# Editing an antibody Fv against an HTH cro/C1-type protein

Our target is an HTH cro/C1-type domain-containing protein from Bacillota: MIKKNTDIRKAAKDSGVFLWEIADKLGVSEPTVNRYLRKEMSDNQKAKFFAAIEQVKLEHQAETAND

We start from this Fv, numbered sequentially along each chain: VH: QVQLPESGPRLVKPSETLSLTCSVSGESVITDNVARTWIRQHPGKGLEWIGNIDYERITSYSPSLKTRLTISIDTSKNQFYLRLNSATAADTAVYYCARALFLKLSKGRPRYIIQVWGQGTTVTVSS VL: DIVMTQSPLSLPVTPGEPASISCRSSQSLVDDDDGGLPDWYLQKPGQSPQLLIYLNSIRSSGVPDRFSGSGSGTYFTLKISRVEAEDVGVYYCMQSHRTPLTFGQGTKVEIK

This is the structural model for those sequences.
């Protein structure tokens, strides 16, 4: 069975970003994020997911810099 | 956290080259999915995009400045630069360097989101 | 080049009341019906610009929920549900769908 949105899933995994963190940035629930990921998203929707992932990465870097 | 102080001469004579440095701290100047960006703001006016250099060192320049403009990266100093040749009074502005998220998309053109701005440096080109 | 046209250019407000700023692109930002995803920046007096809303509707970190963005096609709106004194400054919309990246002219929000 082929999973959809493998580019998003890989970006999240490689960045150590959990789906609930993406959901938080997008202002939706985690089940809603899972529903989005079941069908190949448009470029506009993928841009929102990629931006959320990168924003979480930036926040993680700021947290470690304050150690 | 990422910081982007700009530096360089505050006064440039007409016909000379305007040169600015952005020092990047908190991350490598070559960071995946990041483009290094210059924006300027003329006195009493709005924002004008100058150009980007991305993490693969590919540049994108404003057409109005392209013939005079060079943006480059130095990884050993963790800096990126703006050079604008043949300065005129019209180049007087506050210059910002910035961190732009660079989103490559499968079907569309890449998108840029300017996440972090430097404090800005004023450059006057005095005739 | 895509021209981003803001309205109004000056917006005097009373604290506690709503405010709305529009931004119109001179052509479609995308090739389909999905609409454009502009960004919004705020430049408070004496400060550098800061990211407020990205991709049309997503608030940047630390941005209060009284700020919202919406729109489709060529017409986009930033709304402030209840203006506070700290919201004064110049608001810019920006598109990055096509090079060159272009900003609106700015909307100066100030207290009446």
């Amino acid at each position: 069975m082929i999973k959809k949105n493998t580019d998003i899933r890989k970006a999240a995994k490689d960045s150590g970003v959990f789906l609930w963190e993406i959901a938080d940035k997008l202002g939706v629930s985690e089940p809603t994020v899972n529903r989005y990921l079941r069908k190949e998203m448009s470029d506009n929707q993928k841009a929102k997911f990629f931006a959320a992932i990168e924003q979480v990465k930036l926040e993680h870097q700021a947290e470690t810099a304050n150690d | 956290q990422v910081q982007l102080p700009e530096s360089g001469p505050r006064l440039v004579k007409p016909s000379e080259t305007l040169s600015l440095t952005c020092s990047v701290s908190g991350e490598s100047v070559i960071t995946d999915n990041v483009a290094r960006t210059w924006i300027r703001q003329h006195p009493g006016k709005g924002l004008e995009w100058i150009g980007n250099i991305d993490y693969e060192r590919i540049t994108s320049y404003s057409p109005s400045l392209k013939t005079r403009l060079t943006i480059s990266i130095d990884t050993s100093k963790n800096q990126f630069y703006l050079r604008l040749n043949s300065a005129t009074a019209a180049d007087t502005a506050v210059y910002y360097c910035a961190r732009a998220l660079f989103l490559k998309l499968s079907k569309g053109r890449p998108r840029y989101i300017i996440q972090v701005w430097g404090q800005g440096t004023t450059v006057t080109v005095s005739s | 080049d895509i021209v981003m046209t803001q309205s109004p250019l000056s917006l005097p407000v009373t604290p506690g009341e709503p405010a709305s700023i529009s931004c119109r692109s001179s052509q479609s930002l995308v090739d389909d019906d999905d609409g454009g995803l502009p960004d919004w920046y705020l430049q408070k007096p004496g400060q550098s610009p800061q990211l407020l809303i990205y991709l049309n509707s997503i608030r940047s970190s630390g941005v209060p929920d009284r700020f919202s963005g919406s729109g489709s096609g060529t017409y986009f709106t930033l709304k402030i549900s209840r203006v506070e004194a700290e919201d004064v400054g110049v608001y810019y919309c920006m598109q990055s769908h096509r090079t060159p990246l272009t900003f609106g002219q700015g909307t100066k929000v100030e207290i009446k």

Every structure and binding effect we discuss is predicted by computation rather than measured.

## Light-chain p.Val30Ser, p.Asp34Glu and p.Leu55Ile

With light-chain p.Val30Ser, p.Asp34Glu and p.Leu55Ile, predicted binding goes down. In CDR-L1, position 30 never settles against the target, while the longer Glu34 gives up packing against target Asn44 and merely grazes Asp43. In CDR-L2, Ile55 still meets target Ala47 and Lys48. We might suspect position 34, but cannot separate the edits. We keep the starting sequence.

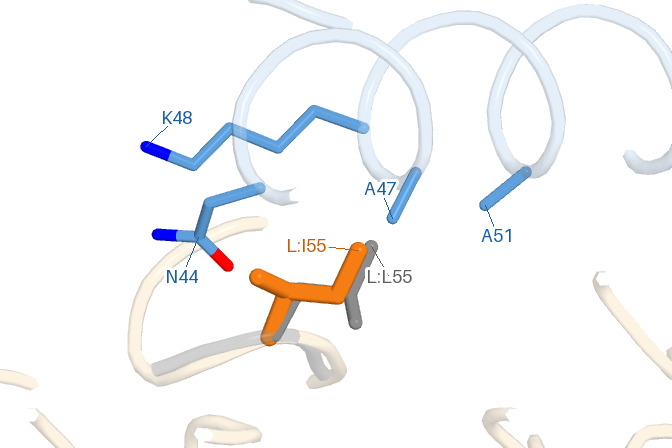
Light-chain p.Leu55Ile, old side chain gray and new orange, with target Asn44, Ala47, Lys48 and Ala51 in blue. The close-ups each come from a single predicted structure, whose polar contacts are dashed; only those that persist from model to model count as bonds in the text.

## Heavy-chain p.Leu101Phe

For heavy-chain p.Leu101Phe, the prediction is favorable. In CDR-H3, leucine rests against target Ala51 and Glu54, and phenylalanine also reaches Phe50, so the larger ring probably covers this helix better. Elsewhere, heavy-chain Arg99 gains a salt bridge to target Glu54, and light-chain Tyr54 engages target Gln55. This candidate becomes the parent sequence.

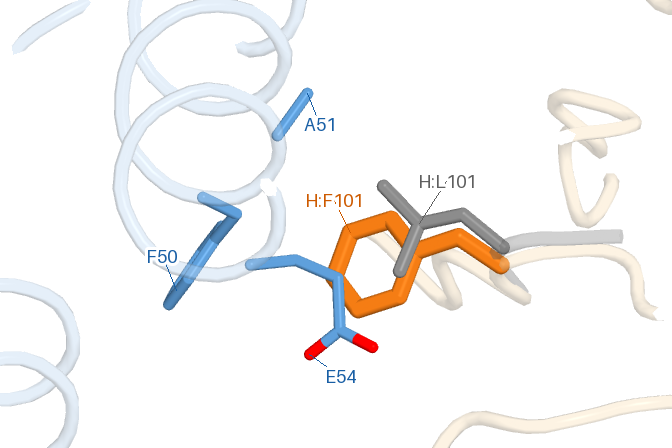
Heavy-chain p.Leu101Phe with target Phe50, Ala51 and Glu54.

## Heavy-chain p.Phe101Glu, light-chain p.Gly35Tyr and p.Tyr54Asn

Combining heavy-chain p.Phe101Glu with light-chain p.Gly35Tyr and p.Tyr54Asn, the modelled interaction loses a great deal of strength. This candidate cannot be placed reliably, so we have no new contacts to read. Plausibly, removing the rings of Phe101 and framework Tyr54 uncovers target Ala51, while bringing a negative charge near target Glu54. We discard all three edits.

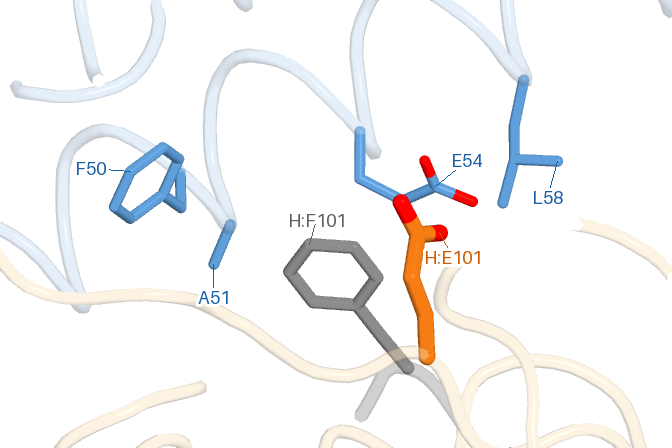
Heavy-chain p.Phe101Glu, laid onto the parent's pose, with target Phe50, Ala51, Glu54 and Leu58.

## Heavy-chain p.Gln115Met, light-chain p.Gly35Ser and p.Ser57Asp

Heavy-chain p.Gln115Met with light-chain p.Gly35Ser and p.Ser57Asp seems to enhance predicted affinity. Where glutamine in CDR-H3 only brushes the target, methionine lies along its Ala51, Glu54, Gln55 and Leu58. In CDR-L2, Asp57 turns a glancing contact with target Lys48 into a salt bridge. Position 35, however, loses its backbone hydrogen bond to target Asn44. Packing and charge pairing may both help, and all three edits enter the parent sequence.

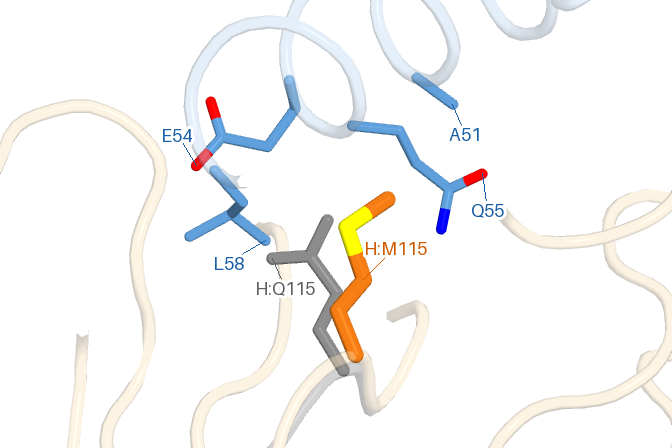
Heavy-chain p.Gln115Met with target Ala51, Glu54, Gln55 and Leu58.

## Light-chain p.Leu37Gly

On this prediction, light-chain p.Leu37Gly would make binding weaker. The CDR-L1 leucine leans on target Asn44, and glycine, with no side chain, loses that contact and may also loosen the loop. Leucine stays.

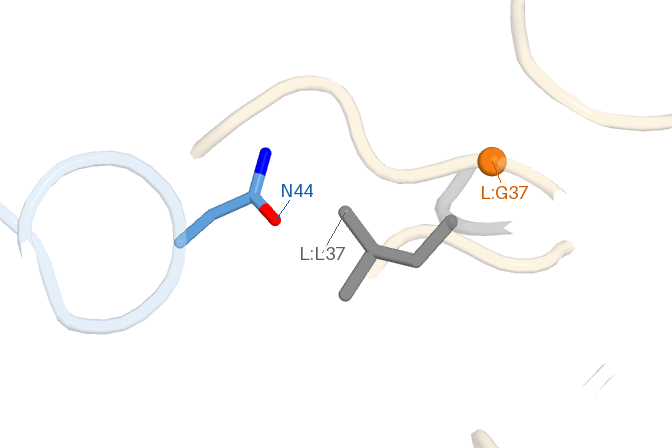
Light-chain p.Leu37Gly with target Asn44.

## Heavy-chain p.Arg111Tyr

Our calculations indicate that heavy-chain p.Arg111Tyr favors complex formation. Like arginine at this CDR-H3 position, tyrosine hydrogen-bonds to target Asn44. It also bonds to the backbone of target Asp43 and Asn44 and rests against Ala47. The rigid ring probably supplies packing while holding its hydroxyl in place. We carry this edit forward.

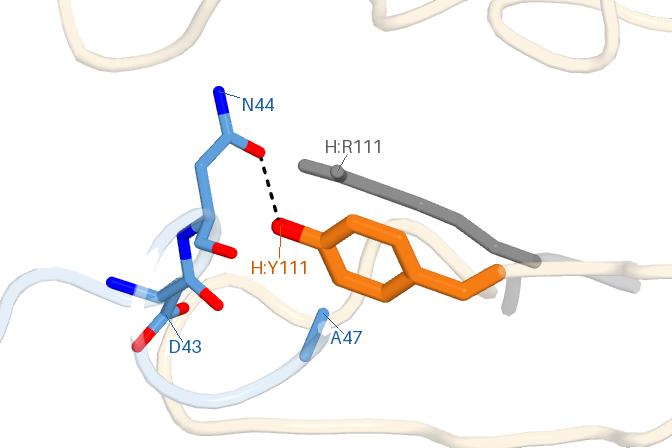
Heavy-chain p.Arg111Tyr with target Asp43, Asn44 and Ala47.

## Heavy-chain p.Tyr111Trp

What happens with heavy-chain p.Tyr111Trp is that computed binding goes down. Tryptophan sits against target Asn44 and Ala47 but makes none of tyrosine's hydrogen bonds, and light-chain Ser35 loses a bond to that asparagine too. An aromatic ring alone is apparently not enough, so we keep tyrosine.

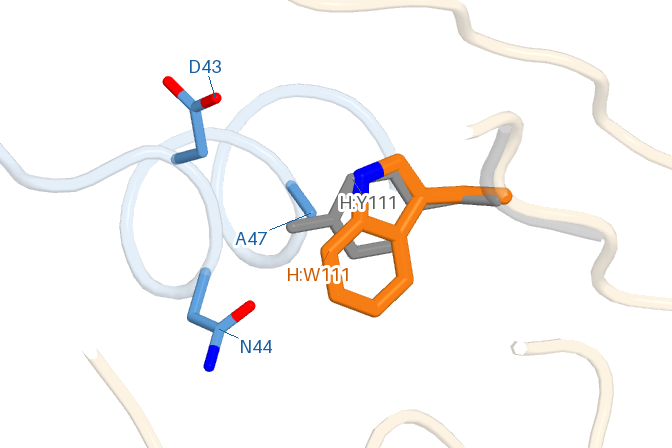
Heavy-chain p.Tyr111Trp with target Asp43, Asn44 and Ala47.

## Light-chain p.Ser35Gly

For the light-chain reversion p.Ser35Gly, we predict essentially no effect. In the parent sequence, Ser35 now bonds to target Asn44 through both backbone and side chain. Glycine keeps the backbone bond, and light-chain Asp34 adds its own, suggesting the hydroxyl is dispensable. With nothing gained, serine stays.

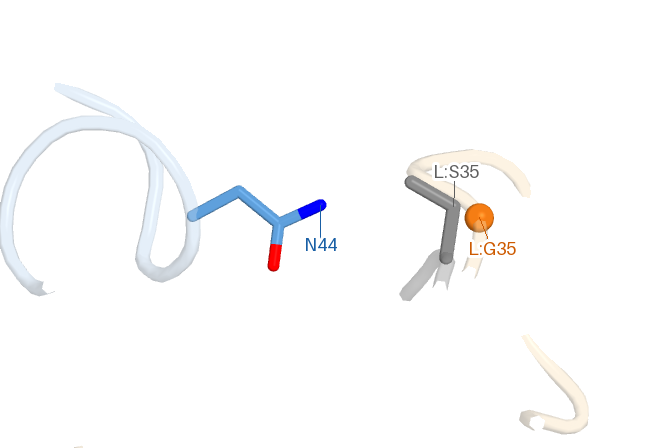
Light-chain p.Ser35Gly with target Asn44.

## Heavy-chain p.Asp54Tyr

With heavy-chain p.Asp54Tyr, the modelled interaction keeps about the strength of the parent sequence. Neither residue at this CDR-H2 position makes lasting contact with the target, which probably explains why such different chemistry matters so little. We leave the edit behind.

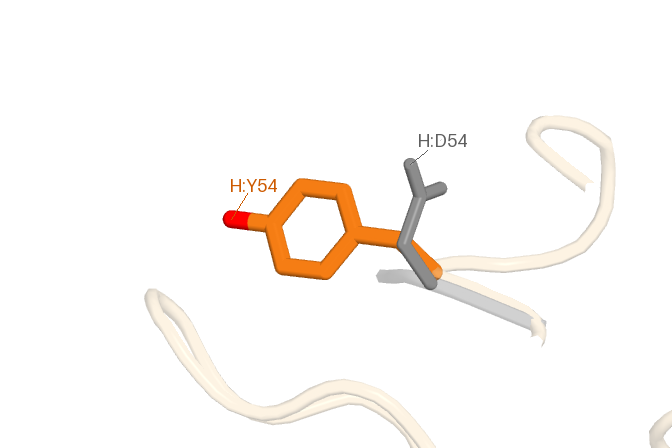
Heavy-chain p.Asp54Tyr, with no target residue close enough to draw.

## Heavy-chain p.Leu105Met

Heavy-chain p.Leu105Met seems to leave predicted affinity intact. This CDR-H3 leucine touches target Asp43 and Phe50, and flexible methionine additionally reaches Lys46 and Ala47. Heavy-chain Tyr111, meanwhile, loses its bond to the target's Asp43 backbone. Broader contact brings no clear benefit here, and we retain leucine.

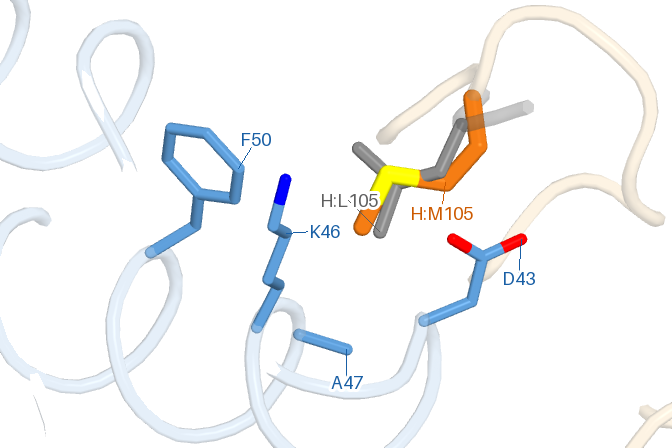
Heavy-chain p.Leu105Met with target Asp43, Lys46, Ala47 and Phe50.

## Heavy-chain p.Val34Ile, p.Lys107Ser and p.Tyr111Trp

On this prediction, heavy-chain p.Val34Ile, p.Lys107Ser and p.Tyr111Trp would together weaken binding. Ile34 in CDR-H1 just reaches target Glu54, and Ser107 in CDR-H3 adds a hydrogen bond to target Asp43, but Trp111 again forfeits tyrosine's bonds. Since tryptophan is unfavorable alone, it is the likeliest cause. The parent sequence stands.

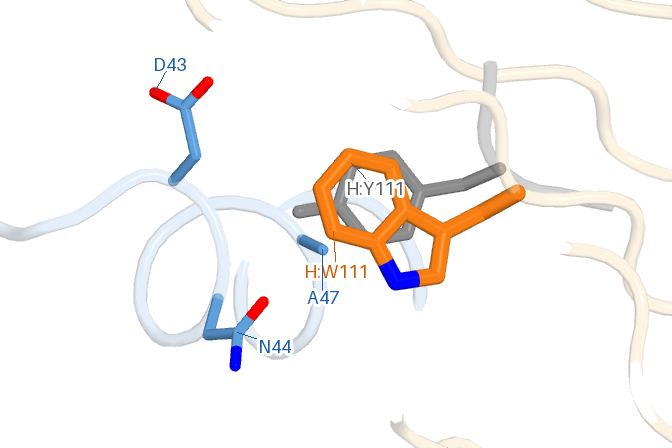
Heavy-chain p.Tyr111Trp in this combination, with target Asp43, Asn44 and Ala47.

## Heavy-chain p.Ser106Asp, light-chain p.Ser35Gln and p.Ile58Leu

Our calculations indicate that heavy-chain p.Ser106Asp with light-chain p.Ser35Gln and p.Ile58Leu is roughly neutral toward complex formation. Position 106 in CDR-H3 loses its hydrogen bond to target Asp43, and Gln35 holds target Asn44 by its own backbone alone. In CDR-L2, leucine meets target Leu26 and Lys48 just as isoleucine does. Heavy-chain Tyr111 loses its bonds to the target backbone but keeps the one to the Asn44 side chain. These losses appear tolerable together, though we adopt nothing.

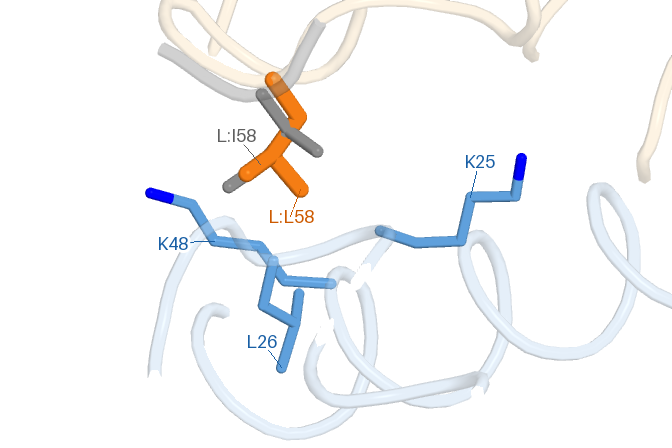
Light-chain p.Ile58Leu with target Lys25, Leu26 and Lys48.

## Heavy-chain p.Leu105Tyr

With heavy-chain p.Leu105Tyr, expected binding goes down. Tyrosine touches target Asp43 and Ala47 but misses Phe50, which both leucine and methionine reach. Heavy-chain Tyr111 also loses its hydrogen bonds to target Asp43 and Asn44, so the bulky ring may disturb its neighbors. We stay with leucine.

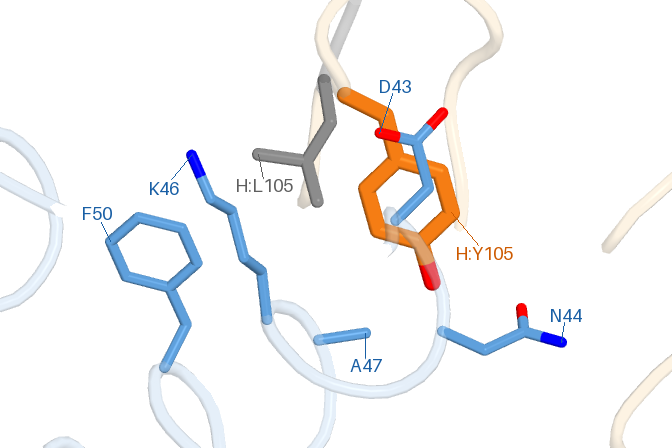
Heavy-chain p.Leu105Tyr with target Asp43, Asn44, Lys46, Ala47 and Phe50.

## Heavy-chain p.Lys107Ser

For heavy-chain p.Lys107Ser alone, the prediction is no appreciable effect. The backbone bond to target Asp43 survives and serine adds a side-chain bond, while light-chain Ser35 loses one to target Asn44. These changes may cancel, and lysine remains.

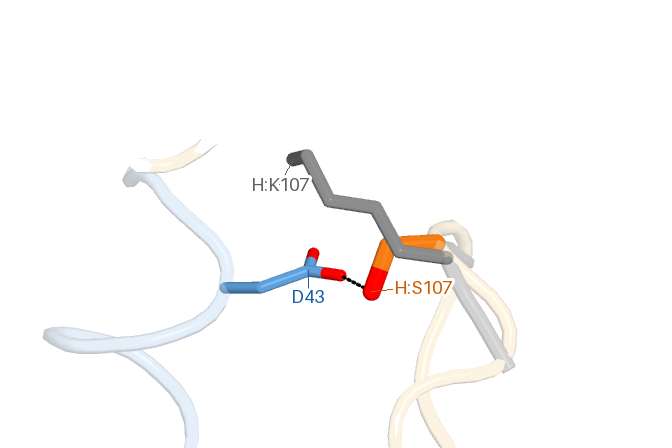
Heavy-chain p.Lys107Ser with target Asp43.

## Light-chain p.Arg59Ile

The light-chain p.Arg59Ile candidate roughly matches the predicted binding strength of the parent sequence. Arginine in CDR-L2 only skims target Lys25, and isoleucine skims Lys25 and Gln55. Neither seems engaged enough to matter, so we keep arginine.

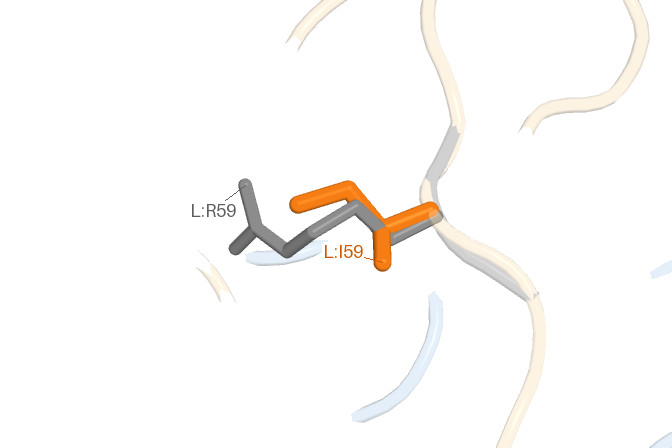
Light-chain p.Arg59Ile, with no target residue near enough to show.

## Light-chain p.Tyr54Phe, p.Leu55Ile and p.Asp57Leu

Light-chain p.Tyr54Phe, p.Leu55Ile and p.Asp57Leu seem to diminish computed affinity sharply. Phe54 preserves the packing against target Ala51 and Gln55, but Ile55 loses target Ala47, and Leu57 cannot form the salt bridge to target Lys48. Heavy-chain Tyr111 loses its hydrogen bonds as well. This candidate alone cannot tell us which loss dominates, and we set it aside.

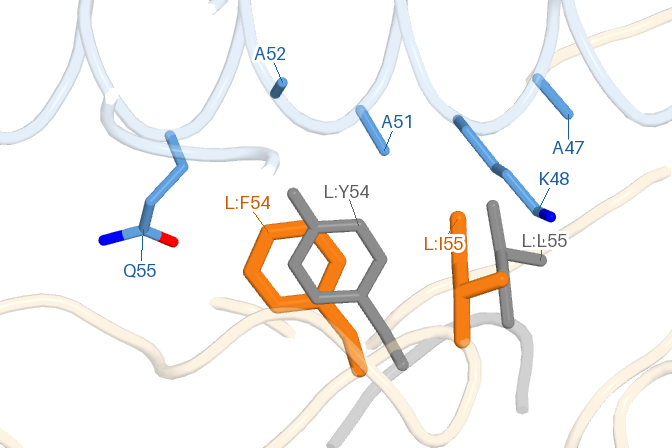
Light-chain p.Tyr54Phe and p.Leu55Ile with target Ala47, Lys48, Ala51, Ala52 and Gln55.

## Light-chain p.Asp57Leu

On this prediction, light-chain p.Asp57Leu by itself would make binding far weaker. The salt bridge to target Lys48 gives way to a faint touch. Heavy-chain Tyr111 also loses its bonds to the target backbone, and heavy-chain Met115 slips off target Gln55. We can infer that the charge pair helps seat the wider interface, and that its loss could explain much of the previous result. Aspartate stays.

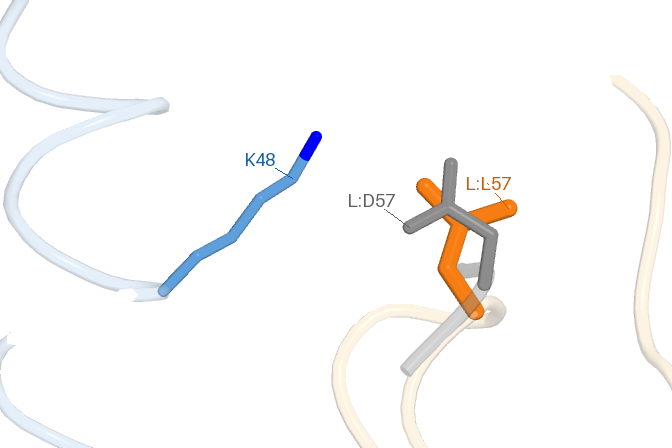
Light-chain p.Asp57Leu with target Lys48.

## What this target wants from a binder

Our best design carries heavy-chain p.Leu101Phe, p.Arg111Tyr and p.Gln115Met with light-chain p.Gly35Ser and p.Ser57Asp, and is predicted to bind far better than the start: VH: QVQLPESGPRLVKPSETLSLTCSVSGESVITDNVARTWIRQHPGKGLEWIGNIDYERITSYSPSLKTRLTISIDTSKNQFYLRLNSATAADTAVYYCARAFFLKLSKGRPYYIIMVWGQGTTVTVSS VL: DIVMTQSPLSLPVTPGEPASISCRSSQSLVDDDDSGLPDWYLQKPGQSPQLLIYLNDIRSSGVPDRFSGSGSGTYFTLKISRVEAEDVGVYYCMQSHRTPLTFGQGTKVEIK

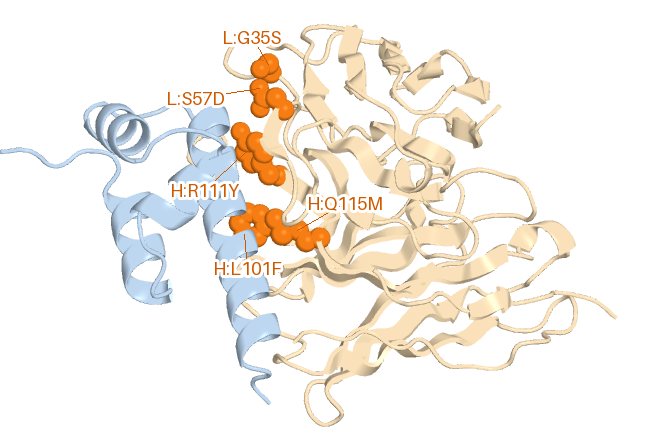
The final complex, target pale blue and binder pale orange, with side chains that differ from the start as orange spheres.

The predictions favor aspartate at light-chain 57, facing target Lys48, and tyrosine at heavy-chain 111, bonding to target Asn44 while covering Ala47. Along the target helix from Phe50 to Leu58, they favor hydrophobic packing from heavy-chain Phe101 and probably Met115, although the latter is never tested alone. They also favor light-chain Leu37 against target Asn44, and leucine or methionine at heavy-chain 105 against target Phe50.

There is latitude at light-chain 35 and heavy-chain 107, which bond through their backbones, and at the peripheral heavy-chain 54 and light-chain 59. On these predictions, we should avoid replacing the acid at light-chain 57 with a hydrophobic residue, stripping the side chain from light-chain 37, or placing tryptophan at heavy-chain 111 or tyrosine at heavy-chain 105.